# Designing an antibody against TusB

A single phenylalanine is the only aromatic residue in this site on TusB, a subunit of a sulfurtransferase complex from Gammaproteobacteria. It sits in a loop, in a patch rich in alanine and glutamate.

The target sequence: MNSQRNRESCLHLLAAAGGEARQACLANCRAGDTLLLLDTGVIQLPGAEGALAGADADRVCFLAADLRAHGLESVAAGAGFEVVDDTEFPELLRRHPHCVTWT

The starting binder, an antibody Fv: VH: EVQLVESGGGLVQPGRSLRLSCAASGFNLRSVAVHWVRQAPGKGLEWVSGIGSFSPRTDYADSVKGRFTISRDNAKNSLYLQMNSLRAEDTALYYCAKYQLDLNDEDYLKAYWGQGTLVTVSS VL: DIQMTQSPSSLSASVGDRVTITCRASQSIGSFLNWFQHKPGKAPKLLIYGATNLASGVPSRFSGSGSGTDFTLTISSLQPEDFATYYCQQYSNNGPRTFGQGTKLEIK

Co-folded model of the target and the binder:
């Protein structure tokens, strides 16, 4: 209880399409955290409903520019995944005292 | 099989409250976006409220903001719409809907809808 | 909320006709637009997402075009089963998913 009040939240940046980086990222997500998929990590959008179900993060989102680069932005938004643009990304960084990149 | 089944509709007086339920089966509600959409008699479709995939964010139409609350119970795999301060113009058939990627058909987007539950607000 | 205005409100056409329905957004929504088909007594059916992409199982006679504020649904050769009301819906991020008022398509 007290340790949870003092835990500072983390922004997890997952830039890998799978493998050990993804597994380690998901294993380290905790309540209060945000998981942001970016770079080639956005190609995990297909299957994300099952593959990311185990993440304990409060929020999972995808970077708009990287989705667009892979032709996935319209379908991600249409399916109702949270899509973060360049104006929202700095706000995520400010909201979370810690930031970890998984590659 | 993917199914969405709405319930909780009925006749209610203006100013009262009603809670709609949408029981989901064949998929995990946390991992998909889910929405309430309504159709008043003789009118078109109106989006009411939604929750995104893997997200606590909720959104509401201006016509219901402050009166309606959408929520999701992942343990019961159910979506709810708490409707307070009901008005005659809230009379409608209320649908629960979800959007989903269909990986088997080359990443096509699919929409699934329930059959709807009727809410009548009348004195 | 973003307002979506469809035109026309209703139209009549014959089997085989080319039909177009337009939708205008009160502000730019990029390409974040769905088209739905709704028949009495049935759930709405998604036809087009992202302004131009056919949804699963939708016949190729349906097509969508446009971006920004002006969008069009086209049925290239109308079939008897296309009798329905058609709705556009915007889904630009950070907001409600607003429907247009609908276009009722009747066969002559």
């Amino acid at each position: 209880m007290n340790s949870q009040r003092n835990r500072e939240s983390c922004l997890h940046l997952l830039a890998a399409a799978g493998g050990e980086a993804r597994q380690a990222c998901l294993a380290n997500c905790r309540a209060g955290d945000t998981l942001l998929l970016l770079d080639t990590g956005v190609i995990q959008l297909p299957g994300a409903e099952g593959a990311l179900a185990g993440a304990d993060a409060d929020r999972v989102c995808f970077l708009a520019a990287d989705l667009r680069a892979h032709g996935l932005e319209s379908v991600a938004a249409g399916a109702g995944f949270e899509v973060v643009d360049d104006t929202e990304f700095p706000e995520l960084l400010r909201r979370h005292p810690h930031c970890v990149t998984w590659t | 099989e993917v199914q969405l089944v709405e319930s909780g509709g009925g006749l209610v007086q203006p100013g009262r409250s009603l809670r709609l339920s949408c029981a989901a089966s064949g998929f995990n509600l946390r991992s998909v976006a889910v929405h309430w959409v309504r159709q008043a008699p003789g009118k078109g479709l109106e989006w009411v409220s939604g929750i995104g995939s893997f997200s606590p964010r909720t959104d509401y139409a201006d016509s219901v903001k402050g009166r309606f609350t959408i929520s999701r119970d992942n343990a019961k795999n159910s979506l709810y719409l708490q409707m307070n301060s009901l008005r005659a113009e809230d009379t409608a058939l209320y649908y629960c809907a979800k959007y989903q990627l269909d990986l088997n058909d080359e990443d096509y987007l699919k929409a699934y809808w329930g059959q709807g539950t009727l809410v009548t607000v009348s004195s | 909320d973003i307002q979506m205005t469809q035109s026309p409100s209703s139209l009549s056409a014959s089997v085989g006709d080319r039909v177009t329905i337009t939708c205008r957004a009160s502000q730019s929504i990029g390409s974040f637009l769905n088209w739905f088909q709704h028949k009495p007594g049935k759930a709405p059916k998604l036809l087009i997402y992202g302004a131009t992409n056919l949804a699963s199982g939708v016949p190729s006679r349906f097509s969508g075009s446009g971006s920004g504020t002006d969008f069009t649904l086209t049925i290239s050769s109308l079939q008897p089963e296309d009798f329905a009301t058609y709705y556009c819906q915007q889904y630009s991020n950070n907001g409600p998913r607003t429907f247009g008022q609908g276009t009722k398509l009747e066969i002559k």

Nothing here is measured: the structures and the effects on binding are all computed predictions. Binder residues are marked heavy or light, and numbering runs sequentially along each chain rather than by an antibody scheme.

1. How does heavy R57K + L101I compare with the starting design in affinity? It is predicted to match it closely, so the start stays. Heavy Ile101 in CDR-H3 keeps the leucine's contacts with target Leu45, Val75 and Ala79 and adds Pro46, suggesting that either side chain suits this greasy patch. In CDR-H2, heavy Lys57 gives up only a faint touch on target Glu82 and Glu88.

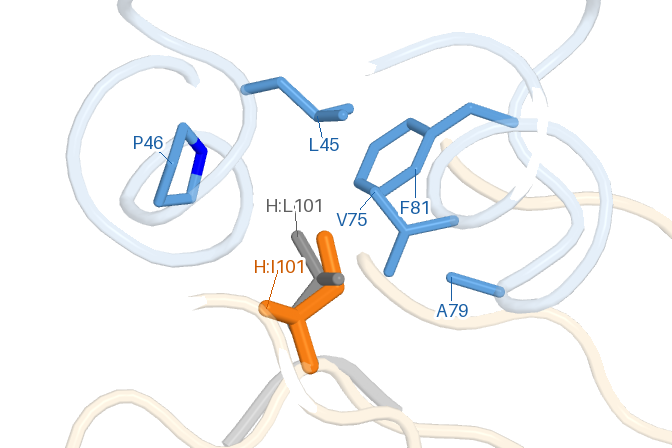
Heavy L101I, with the old side chain gray, the new one orange, and target Leu45, Pro46, Val75, Ala79 and Phe81 blue. The close-ups each come from a single predicted structure, whose polar contacts are dashed; the text follows the consensus of the predictions, so the two can differ.

2. Is heavy S53L + light G50S + N53D + R97K deleterious to binding? Yes, the model says so. Heavy Leu53 loses the serine's backbone hydrogen bond to target Gly80, and light Lys97 in CDR-L3 loses the arginine's bonds to the backbone of target Ala77 and Gly78. Positive charge alone may not replace arginine's forked donor group. In CDR-L2, light Ser50 gains a bond to target Ser74, while light Asp53 makes no lasting contact.

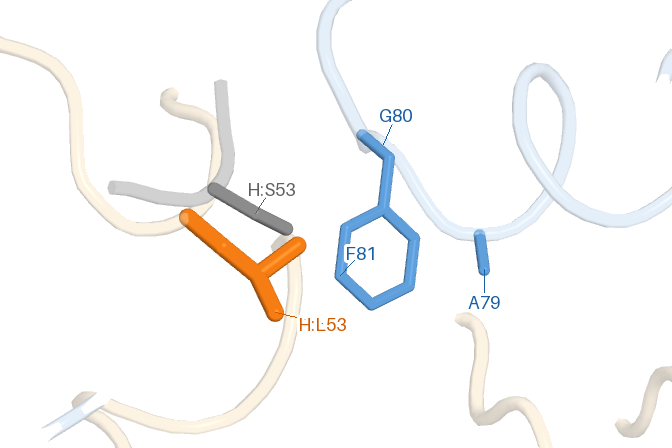
Heavy S53L beside target Ala79, Gly80 and Phe81.

3. Is it true that heavy R30Y + F54N + Y99E + light Y91D would impair recognition? True, and the predicted loss is large. The mutations remove heavy Arg30's bonds to the backbone of target Ala53, Ala55 and Ala57, and replace three aromatic rings with polar or charged groups. Lost packing is a plausible cause, but the mutant cannot be placed reliably, so its contacts are unknown.

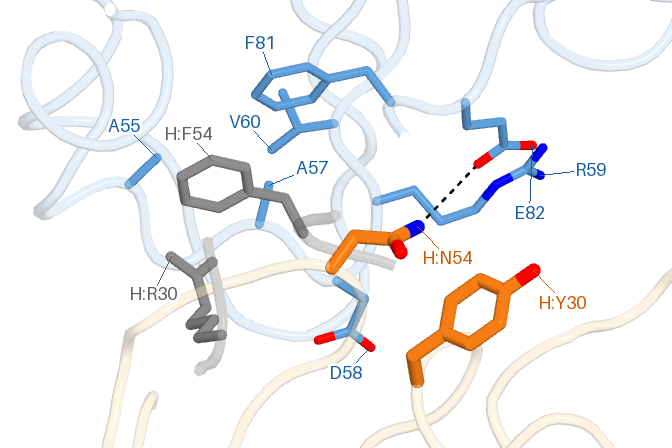
Heavy F54N and R30Y near target Ala55, Ala57, Val60 and Phe81.

4. How would heavy A33I + S55Y change engagement with the target? It weakens the modelled engagement. Heavy Ile33 in CDR-H1 still rests on target Gly80, and heavy Tyr55 in CDR-H2 gains a backbone bond to target Asp58 and packing against Arg59. However, heavy Ser53 lets go of target Gly80 and Phe81, so the added bulk may displace its loop.

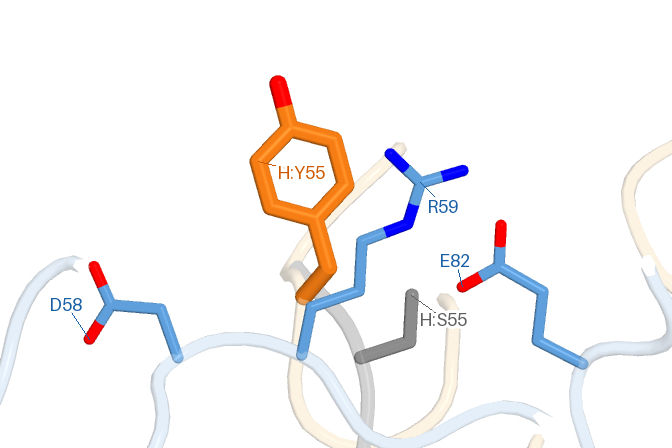
Heavy S55Y with target Asp58, Arg59 and Glu82.

5. How does heavy F54D + L103V measure up to the best design so far? Its predicted affinity falls far short. Heavy Phe54 in CDR-H2 nestles among target Glu49, Leu52, Ala53, Val60 and Phe81, whereas aspartate merely grazes Asp58 and Arg59. A charge probably suits that largely hydrophobic spot poorly. Heavy Val103 also loses the leucine's contacts with target Pro46 and Gly47, so the blame may be shared.

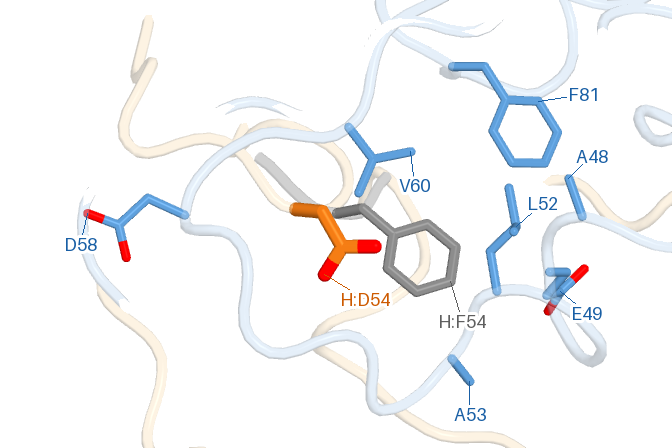
Heavy F54D with target Glu49, Leu52, Asp58, Val60 and Phe81.

6. Does light G50Y + Y91T harm binding? Yes, it is predicted to. Light Tyr91 in CDR-L3 hydrogen-bonds to target Ser74 and lies against Ala77 and Gly78, and threonine seems too short to do either. Light Tyr50 now leans on target Ser74, but other contacts with Val75 and Ala79 disappear.

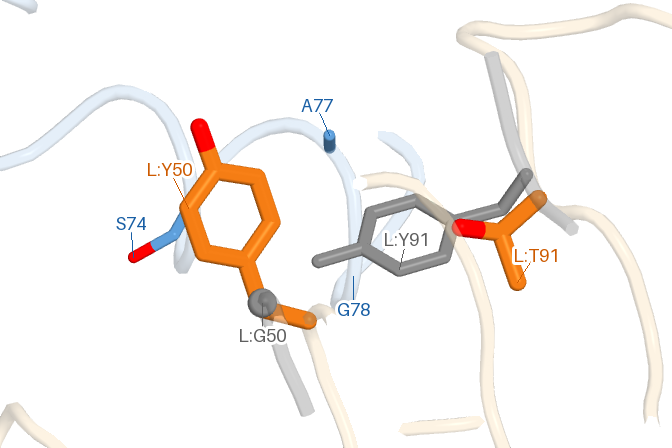
Light Y91T and G50Y beside target Ser74, Ala77 and Gly78.

7. Heavy F54I + L101I + L109V + light Y91I would impair recognition: true? True, severely so in the prediction. All four positions stay hydrophobic, but two rings give way to beta-branched side chains, so shape may matter as well as greasiness. The model finds no trustworthy arrangement of the complex, leaving no contacts to test that idea.

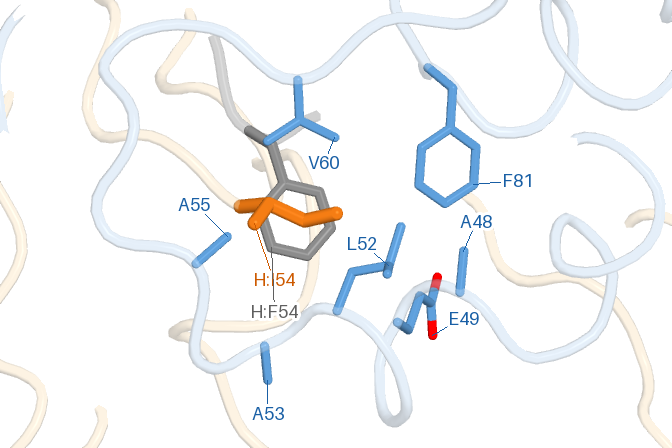
Heavy F54I with target Leu52, Ala53, Val60 and Phe81.

8. What would heavy S31L + A33S do to engagement? It is predicted to strengthen it, and both CDR-H1 mutations carry forward. Heavy Leu31 meets target Ala53, where serine met Glu49. Heavy Ser33 stays against target Gly80 and adds a hydrogen bond to the Ala79 backbone, while heavy Ser53 and Ser55 gain bonds to target Ala79 and Glu82, respectively. A small hydroxyl seems well suited to this loop, though neither mutation is tested alone.

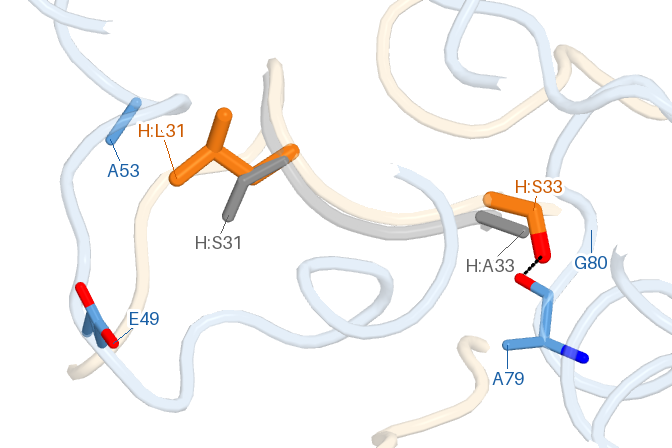
Heavy S31L and A33S with target Glu49, Ala53, Ala79 and Gly80.

9. Where does heavy Y108F + light R97H stand against the best design so far? It falls short in computed affinity. Like lysine, light His97 fails to keep the bonds to target Ala77 and Gly78. Heavy Phe108 in CDR-H3 finds target Glu49, but the binder shifts and heavy Ser33 loses its hold. The arginine may help set the docking position.

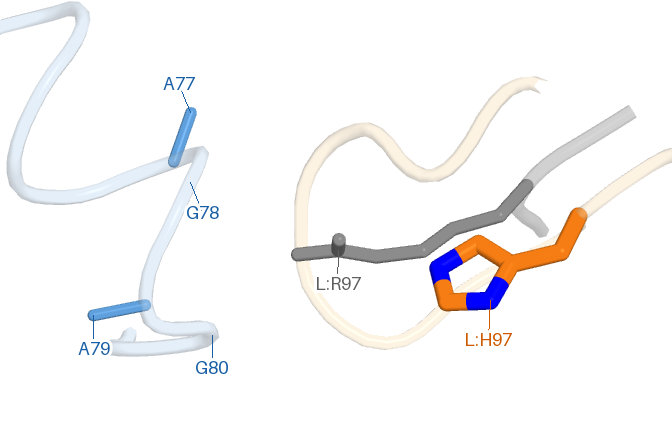
Light R97H near target Ala77, Gly78, Ala79 and Gly80.

10. Is heavy L31M + light S31E + F32I + R97W deleterious? Yes, strongly, according to the model. Heavy Met31 touches target Glu49 and Ala53, but light Glu31 and Trp97 find no stable partner. In CDR-L1, light Ile32 meets target Ala77 in place of Glu73 and Ser74. Losing light Arg97's backbone bonds is again a likely contributor.

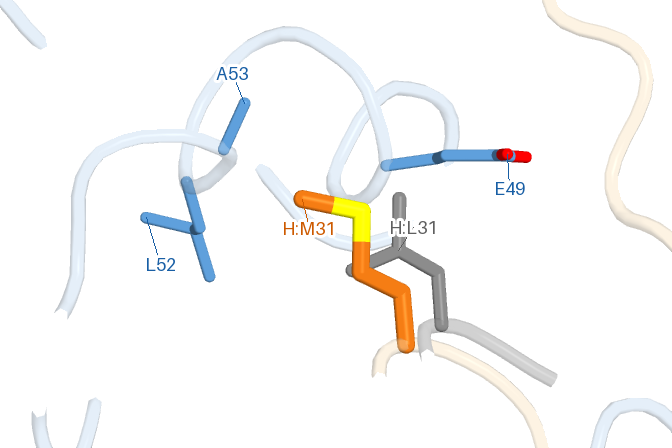
Heavy L31M beside target Glu49, Leu52 and Ala53.

11. Is it true that heavy G52A + L109V would impair recognition? Not true: predicted recognition improves, and this becomes the best design so far. Heavy Val109 in CDR-H3 sits against target Val75 rather than Gly78 and Ala79. Heavy Ala52 in CDR-H2 only skims target Gly80 and Glu82, and heavy Ser33 loses its bond to target Ala79. These contacts do not readily explain the gain.

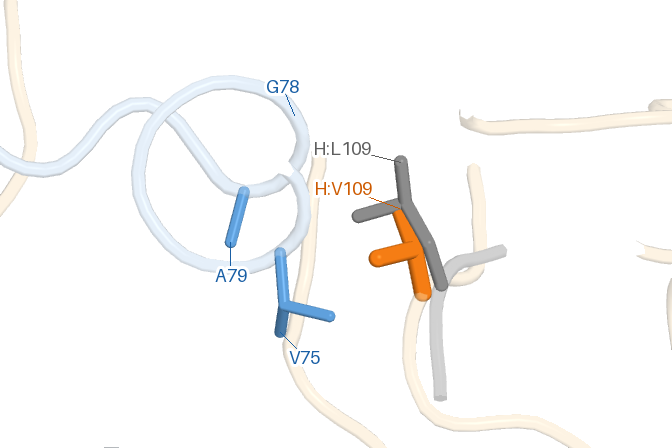
Heavy L109V with target Val75, Gly78 and Ala79.

12. How would heavy R30Q + light Y91W alter engagement? It greatly weakens it in the model. Heavy Gln30 in CDR-H1 keeps none of the arginine's bonds to the target backbone. Light Trp91 still covers target Ala77 and Gly78 but trades the Ser74 bond for one to Ala77, and light Arg97 loses its bond to target Gly78. Two separate anchors appear to loosen together.

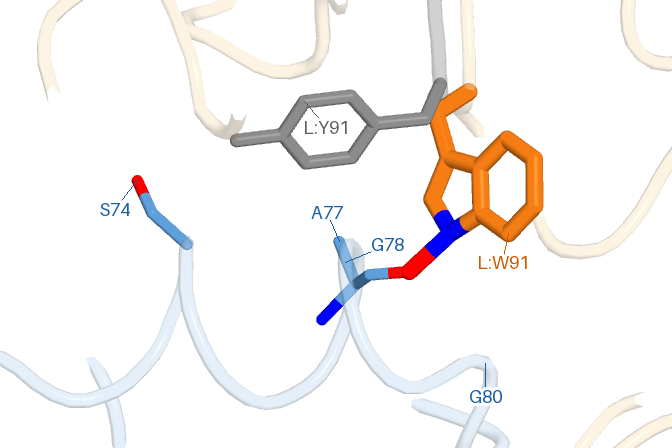
Light Y91W with target Ser74, Ala77, Gly78 and Gly80.

13. How does the affinity of heavy L31S + F54L compare with the best design so far? The prediction is a close match, and the mutant is not kept. Heavy Ser31 hydrogen-bonds to the backbone of target Glu49. Heavy Leu54 preserves the packing against target Leu52 and Val60 and the backbone bond to Val60, suggesting that a ring is not essential here.

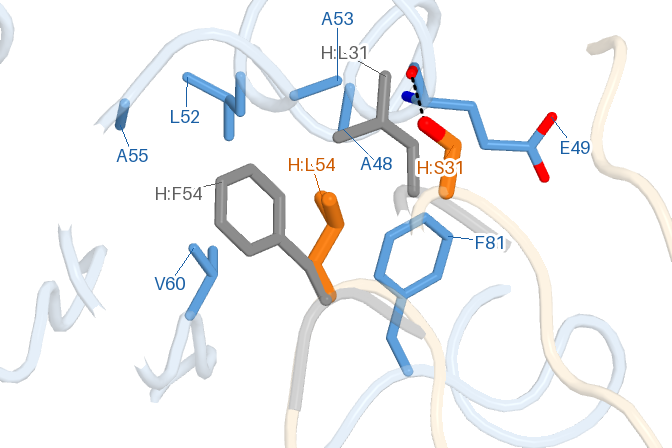
Heavy F54L and L31S with target Glu49, Leu52, Ala53 and Val60.

14. Is heavy S33G + S53A + F54L + Y108Q bad for binding? No, it is predicted to be neutral, and the best design so far stands. Heavy Gly33, Ala53 and Leu54 bond backbone to backbone with target Ala79, Gly80 and Val60, respectively. Such bonds need no hydroxyl, which may be why losing the serines is tolerated. Heavy Gln108 gives up the tyrosine's contact with target Val75.

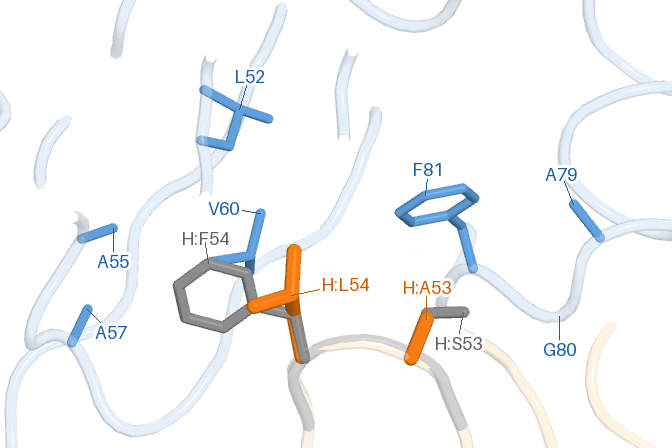
Heavy F54L and S53A near target Val60, Ala79, Gly80 and Phe81.

15. Heavy S53A + F54L + L103T + light S31D would impair recognition: true? Not true: it is expected to improve, and all four mutations are kept. Light Asp31 in CDR-L1 turns a glancing contact with target Ser74 into a hydrogen bond, while heavy Thr103 leaves target Pro46 and Gly47. Heavy Ser33 regains its bond to target Ala79, and heavy Ala52 settles against target Glu82. Heavy Ala53 and Leu54 behave as in the previous, neutral mutant, so the gain may lie elsewhere, but no mutation is isolated.

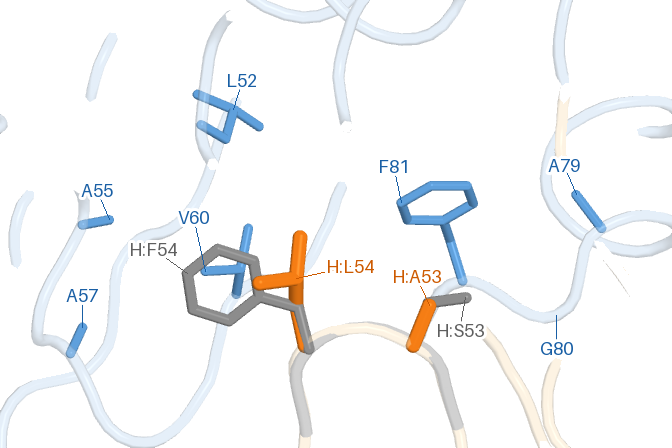
Heavy F54L and S53A with target Leu52, Val60, Gly80 and Phe81.

The overall best design carries heavy S31L + A33S + G52A + S53A + F54L + L103T + L109V + light S31D. It is predicted to bind far better than the start, with a confidently modelled interface.

Its sequence: VH: EVQLVESGGGLVQPGRSLRLSCAASGFNLRLVSVHWVRQAPGKGLEWVSGIAALSPRTDYADSVKGRFTISRDNAKNSLYLQMNSLRAEDTALYYCAKYQLDTNDEDYVKAYWGQGTLVTVSS VL: DIQMTQSPSSLSASVGDRVTITCRASQSIGDFLNWFQHKPGKAPKLLIYGATNLASGVPSRFSGSGSGTDFTLTISSLQPEDFATYYCQQYSNNGPRTFGQGTKLEIK

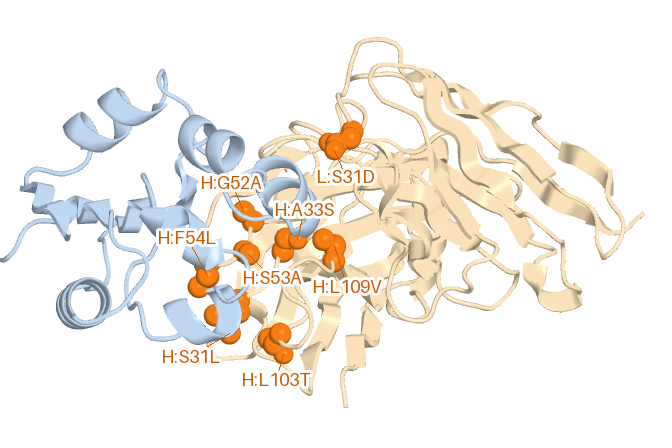
The final complex, with the target pale blue, the binder pale orange, and side chains that differ from the start as orange spheres.

The predictions favor a binder that hydrogen-bonds to TusB's exposed backbone. That means arginine at heavy 30 for target Ala53, Ala55 and Ala57, and arginine at light 97 for target Ala77 and Gly78. Light Tyr91 covers those same two helix residues and joins light Asp31 in bonding to target Ser74. Every mutant replacing either arginine or this tyrosine fares worse, though always alongside other mutations.

Along target Ala79 to Glu82, the favored side chains are small: serine or alanine at heavy 33, 52, 53 and 55, with heavy Arg57 forming salt bridges to target Glu82 and Glu88. Hydrophobic packing comes from phenylalanine or leucine at heavy 54 against target Val60, leucine or isoleucine at heavy 101 against target Leu45 and Val75, and heavy Leu31 and Val109. The predictions argue against polar or charged residues at heavy 54, bulk beside target Gly80, and assuming that any hydrophobic side chain can stand in for another.